A leucine flanked by glycines marks a loop beside the β-sheet of the target, an RRM domain-containing protein from Jeongeupia (the sequence may be just one domain of it).

Target: MTAILIGNLPPETSADDVRTLFTDLGMSAEVSDVTIAEGLGEKLAASVTIACSSAAAEVLVQKLNGHFWNGRELNASYNPFGQ

The starting design is a 94-residue minibinder with two helices: NRALEIIDKIDDILLKQILQLIEMIKYTRRMIRRFRRQAQQQQQAQQQQGGGQSASQQIRKLKRRLRILIKLLRFLKRILRILRKIRKKLKQSQ

Computed backbone of the complex, before any changes:
Amino acid sequence: MTAILIGNLPPETSADDVRTLFTDLGMSAEVSDVTIAEGLGEKLAASVTIACSSAAAEVLVQKLNGHFWNGRELNASYNPFGQ
Amino acid sequence: NRALEIIDKIDDILLKQILQLIEMIKYTRRMIRRFRRQAQQQQQAQQQQGGGQSASQQIRKLKRRLRILIKLLRFLKRILRILRKIRKKLKQSQ
């Protein structure tokens, strides 16, 4: 299991919205868990747990970093505690 | 504007730390479950090994770590609530 951190999500983004984001990016691995943390202002962050290799996770992080989604540039990184 | 920028940077840092703590809590709970399964298997095999750390000792250590992690998570969430009030006040003055 691998976890990816996604930042700068729009407010009121749901876990289902995050799952849809991964599906739209062509992700075939199953997302098993999405944890959302609310920030102070107009943004959310999420930790997404997926069943993929570390190499696949790095590719996915590269796709997510800088990806424009719902008017926002997302950031992403590998969560070192996701295993 | 500068104060709001500083608060935004602190928000980014705290959110990453909160998510990292949540994942550490999940991992610690998984380890507790694994050691409970190991202890059950050892009891069924009627095997007890003296010396070293037993499964019950390992579970106790992990439960202490879990309590610390949960307290830290609550602390960070409390800091966020305080910053939210400050940010709201700053936006009203703008």

Every structure and binding verdict here is computed, not measured. Each mutant is made from, and compared with, the best design so far, called the parent.

Problem: The starting design has no reliable placement on the target, so its Glu23 (first helix) and Arg84 (second helix) have no assignable contacts. What do E23Y and R84K do?

Solution: The mutant is predicted to bind better and becomes the parent. Tyr23 lies against the target's Ala3, Phe81 and Gly82 and hydrogen-bonds to the Gly82 backbone, while Lys84 rests on target Leu40. A ring plausibly suits that nonpolar patch better than a carboxylate, though either substitution could be responsible.

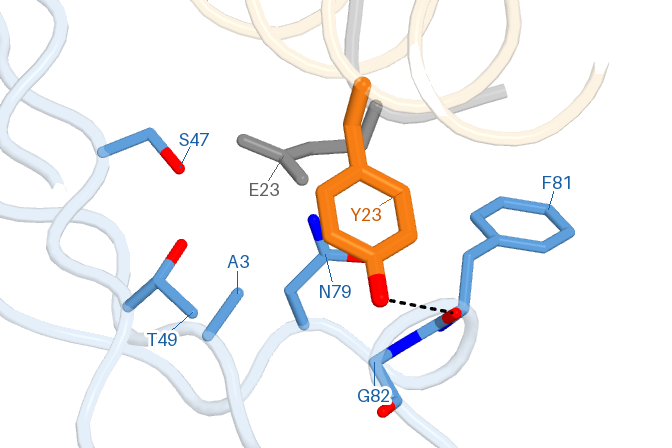
E23Y, with the old side chain gray, the new one orange and target residues, including Ala3, Phe81 and Gly82, blue. These views use one predicted model apiece and draw its polar contacts as dashes; a bond that most other predictions lack is treated as absent in the text.

Problem: In the binder's first helix, Ile18 grazes target Ala37, while Lys26 forms a salt bridge with target Asp33 and a hydrogen bond with Thr35. How do I18V and K26M fare?

Solution: They are predicted to impair binding, and the parent stays. The mutant has no dependable pose. Methionine cannot replace lysine's charge, a likely cause, but the smaller valine may contribute.

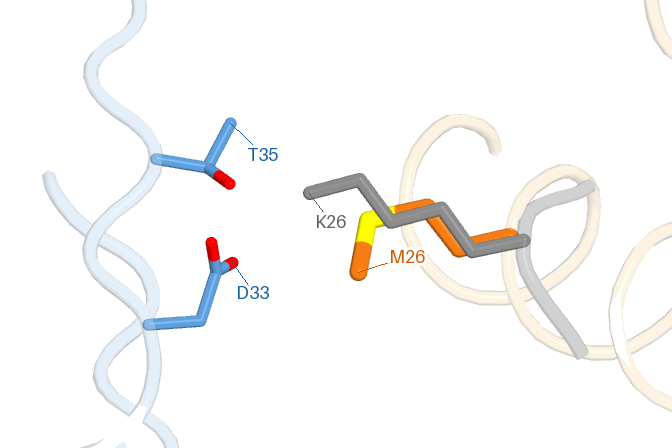
K26M beside target Asp33 and Thr35.

Problem: Leu80, in the binder's second helix, leans on target Leu40. What follows from L80M?

Solution: The substitution is predicted to be tolerated, with no gain, and is not kept. Methionine also meets Leu40, so one hydrophobic side chain apparently stands in for the other.

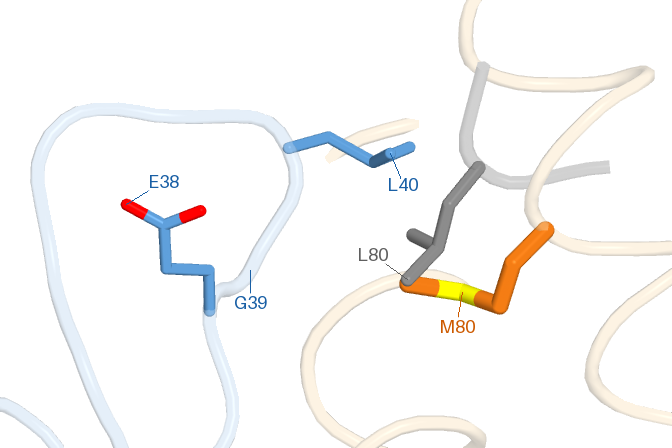
L80M near target Glu38, Gly39 and Leu40.

Problem: Binder Leu15 contacts the target's Ala37, Glu38, Gly39 and Ala45. Binder Arg87 lies along target Leu40 and Glu42, hydrogen-bonding to the former's backbone and pairing with the latter's charge. What about L15M with R87H?

Solution: This mutant outperforms the parent in silico and replaces it. Met15 covers Ala37, Glu38 and Gly39, and His87 keeps the packing on Leu40. Binder Tyr23, Tyr27 and Leu80 gain contacts with target Thr49, Phe81 and Gly39, respectively. The helices may settle more favorably, despite the lost salt bridge.

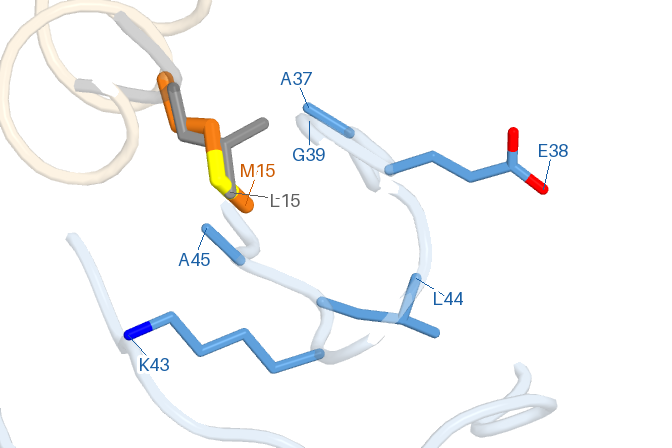
L15M among target Ala37, Glu38, Gly39 and Ala45.

Problem: Lys9, in the binder's first helix, has no lasting contact with the target. Does K9L matter?

Solution: It is predicted to be advantageous and is carried forward. Leu9 has no steady partner either. Binder Met15 gains target Lys43, while Tyr23 loses target Thr49 and Phe81, and Tyr27 also loses Phe81. These contacts do not explain the gain.

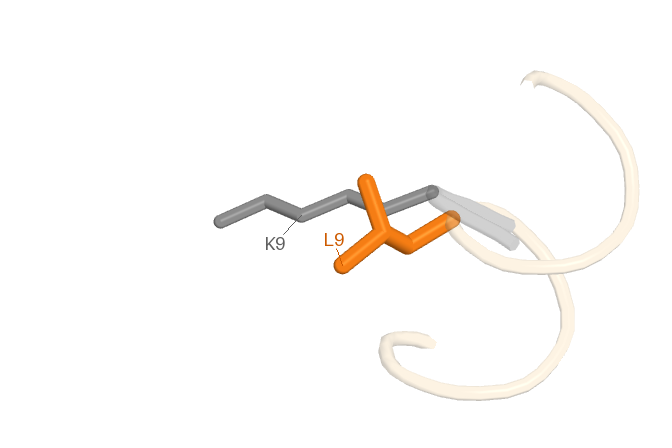
K9L, with no target residue close enough to draw.

Problem: Binder Leu19 nestles among the target's Leu5, Thr35, Ala37, Ala45, Ala46 and Ser47, and binder Tyr23 touches target Ala3 and Gly82. What happens with L19F and Y23Q?

Solution: The mutant is predicted to bind far worse and is discarded. It can no longer be placed with confidence. Phenylalanine may be too bulky for this close fit against the sheet, although its effect cannot be separated from glutamine's.

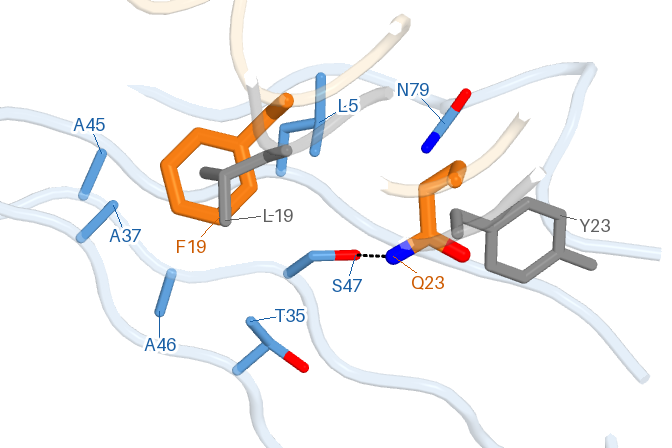
L19F and Y23Q with target Leu5, Thr35, Ala37, Ser47 and Asn79.

Problem: Binder Lys84 and His87 both rest on target Leu40, and His87 now hydrogen-bonds to target Glu42. How does a mutant with K84W and H87R compare?

Solution: It scores far below the parent, which stands. Trp84 still meets Leu40, whereas Arg87 leaves it and forms a salt bridge with Glu42. Binder Gln20 and Tyr23 gain target Phe81, and Leu80 gains Leu40. Perhaps the larger side chains fit the loop poorly, which added contacts fail to offset.

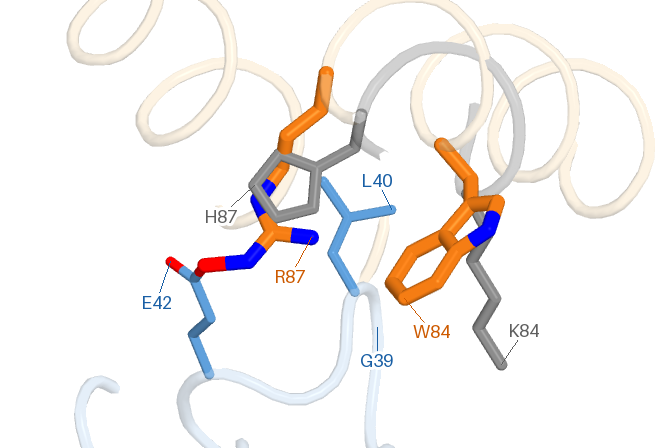
K84W and H87R around target Gly39, Leu40 and Glu42.

Problem: Binder Lys26 pairs with target Asp33 and hydrogen-bonds to Thr35. What does K26E do alone?

Solution: The substitution is predicted to be damaging and is dropped. Glu26 holds neither partner, though binder Tyr23 regains target Phe81. Together with the earlier methionine mutant, this suggests that a positive charge is preferred opposite Asp33.

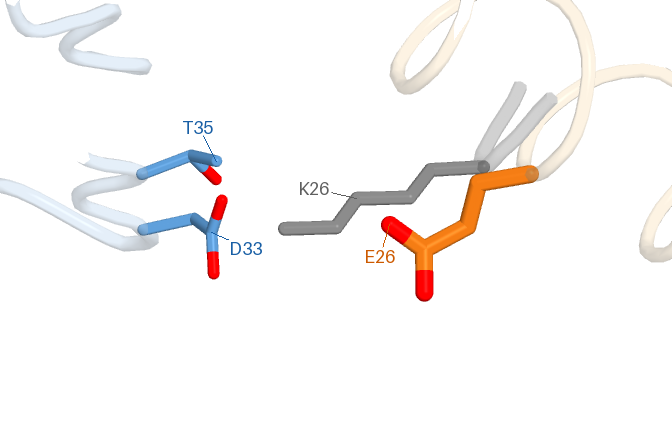
K26E with target Asp33 and Thr35.

Problem: Binder Leu83 and Lys84 both press against target Leu40. What comes of L83V and K84L?

Solution: Predicted binding is much worse, so neither is kept. Leu84 maintains contact with Leu40, but Val83 hardly reaches it. Valine is shorter and less suited to helices, which may explain the loss, though removing the lysine could also count.

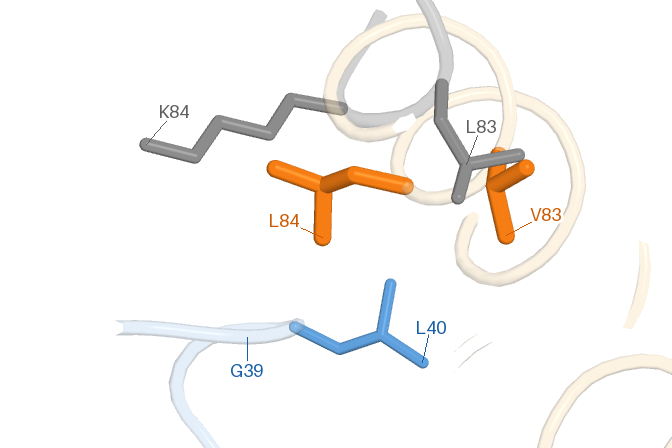
L83V and K84L beside target Gly39 and Leu40.

Problem: Tyr27, in the binder's first helix, has no consistent target contact in this parent. How does Y27K fare?

Solution: It is predicted to improve binding and joins the parent. Lys27 brushes target Phe81 and Gln83, and binder Tyr23 again contacts Phe81. Removing a neighboring ring may let Tyr23 settle against the target's C-terminal stretch.

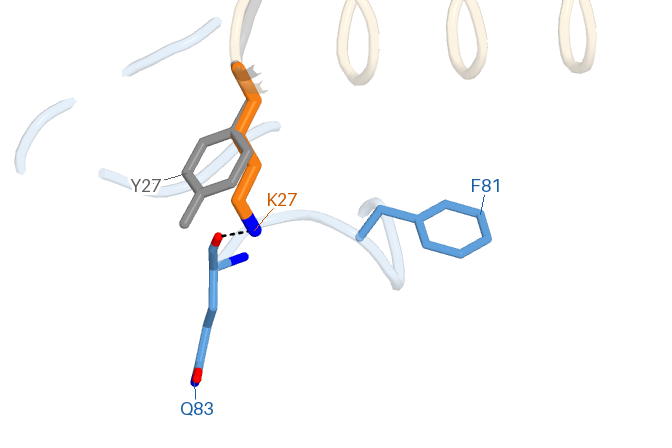
Y27K near target Phe81 and Gln83.

Problem: Near the end of the binder's second helix, Lys91 forms a salt bridge with target Glu42. What is the effect of K91N?

Solution: The mutant underperforms badly in silico and is set aside. Asn91 finds no stable partner, binder His87 loses its hydrogen bond to Glu42, and Met15 loses target Ala37 and Lys43. The long, charged lysine probably steadies this loop in a way that short, neutral asparagine cannot.

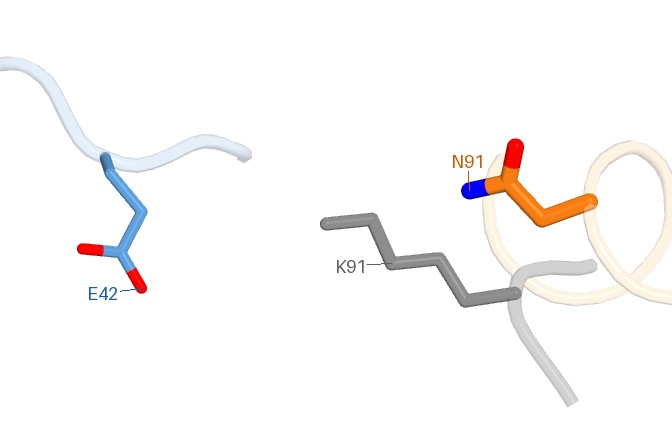
K91N with target Glu42.

Problem: Binder Ile7 skims target Leu40. Binder Tyr23 contacts target Ala3, Phe81 and Gly82, with a hydrogen bond to the Gly82 backbone. What do I7S and Y23T change?

Solution: The mutant scores about level with the parent, which is retained. Ser7 still skims Leu40, while Thr23 touches Phe81 and hydrogen-bonds to target Asn79. That new bond may compensate for the ring, so an aromatic residue seems optional here.

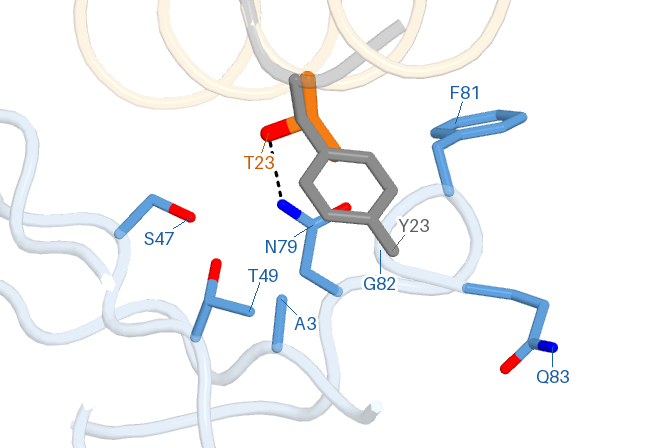
Y23T among target Ala3, Asn79, Phe81 and Gly82.

Problem: Binder Gln20 lies against target Phe81, while Arg65, in the second helix, has no regular target partner. What results from Q20I and R65I?

Solution: The mutant scores above the parent and takes its place. Ile20 reaches target Leu5 and Pro80 as well as Phe81, and Ile65 stays out of contact. Binder Lys16 gains a hydrogen bond to target Asn75, while binder Asp12 loses a salt bridge with target Lys43. Broader hydrophobic packing at position 20 is a plausible reason, though Q20I is not tested alone.

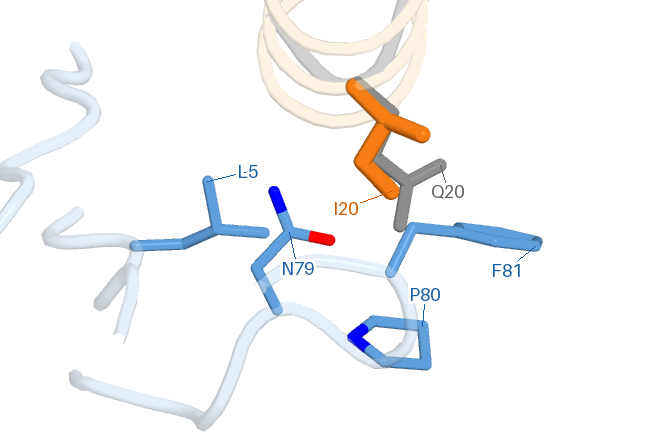
Q20I with target Leu5, Pro80 and Phe81.

Problem: Binder Ile7 makes only glancing contact with target Leu40. What does I7A do?

Solution: Predicted binding is essentially unchanged, and the parent stays. Ala7 touches Leu40 just as lightly, and binder Asp11 picks up target Gly39. Isoleucine's bulk appears to add little here.

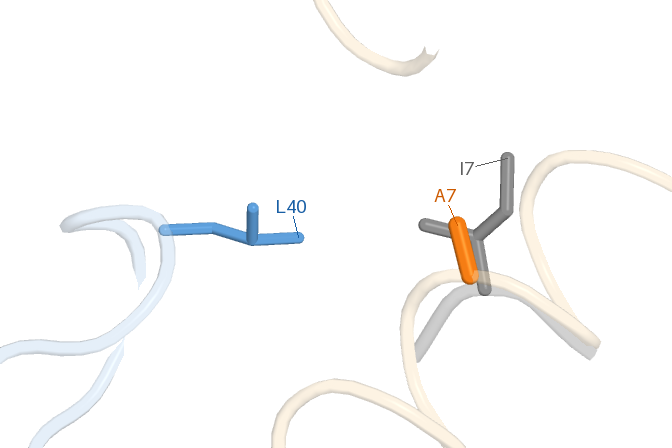
I7A beside target Leu40.

Problem: What if I7A, at that same light contact, is combined with G50E in the binder's connecting loop, where glycine has no steady target partner?

Solution: The pair is predicted to be tolerated but is not adopted. Ala7 grazes target Leu40, and Glu50 engages nothing consistently, probably because it lies outside the interface.

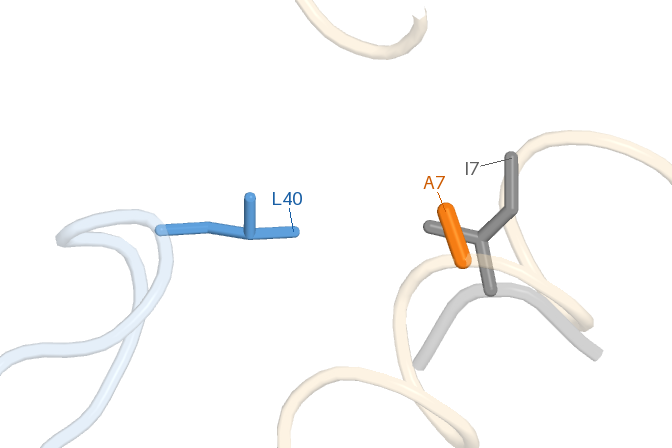
I7A in the double mutant, with target Leu40.

Problem: Neither Gln40, in the binder's first helix, nor Gln48, in its loop, keeps contact with the target. How do Q40R and Q48M fare?

Solution: The mutant roughly matches the parent in silico and is not kept. Neither new side chain engages the target, so the added charge and hydrophobicity presumably have nothing to act on.

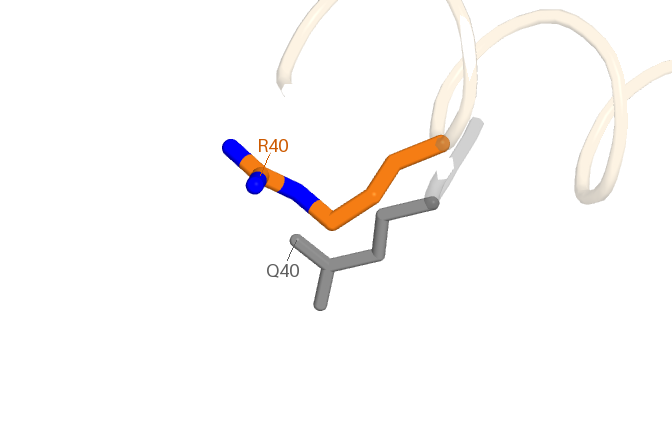
Q40R, with no target residue near enough to show.

Problem: Binder Arg36, in the first helix, and Gln49, in the loop, lack persistent target contacts. What happens with R36K and Q49A?

Solution: The mutant is predicted to bind about as well as the parent, which remains. Lys36 and Ala49 likewise find no partners, suggesting that these positions matter little for recognition.

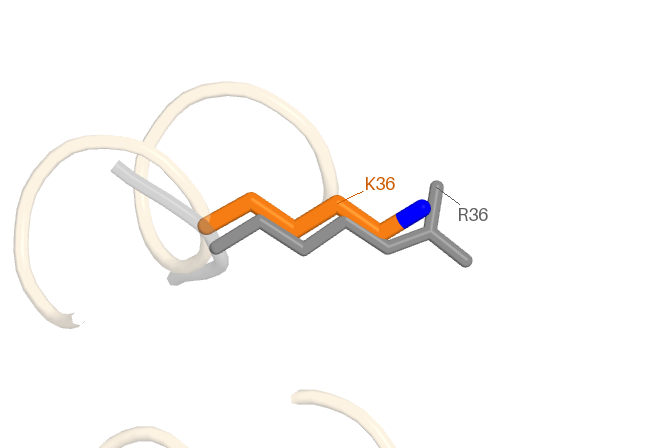
R36K, with no target residue within drawing range.

The best design overall carries K9L, L15M, Q20I, E23Y, Y27K, R65I, R84K and R87H. It is predicted to bind far better than the start, with a confidently modelled interface.

Final design: NRALEIIDLIDDILMKQILILIYMIKKTRRMIRRFRRQAQQQQQAQQQQGGGQSASQQIRKLKRILRILIKLLRFLKRILRILKKIHKKLKQSQ

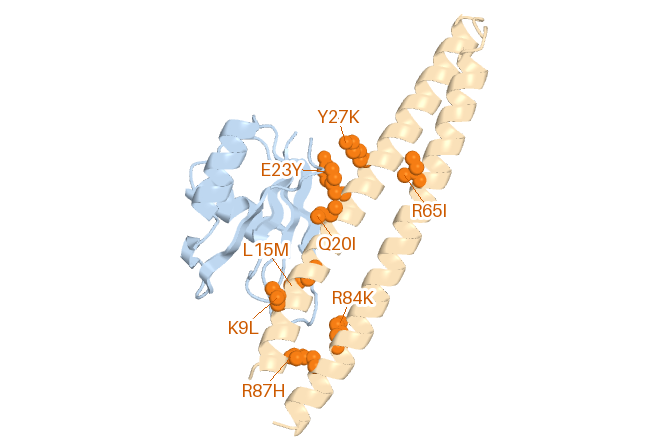
The final complex, with the target pale blue, the binder pale orange and side chains that differ from the start as orange spheres.

Against this target, the predictions favor a first helix that lays nonpolar side chains across the sheet and adjoining loops. Binder Met15 runs along target Ala37 to Gly39, Leu19 sits centrally on the strands, and Ile20 meets target Leu5, Pro80 and Phe81. Position 23 accommodates tyrosine or, apparently, threonine, and lysine is preferred to tyrosine at 27. On the second helix, Leu83, Lys84 and His87 gather around target Leu40. Two binder lysines supply complementary charge, Lys26 to target Asp33 and Lys91 to target Glu42.

The predictions argue against giving up either salt bridge. They also disfavor L19F with Y23Q, K84W with H87R, and L83V with K84L, each judged only as a pair. Binder positions 7, 36, 40 and 48 to 50 tolerate the substitutions tried but show no predicted gain.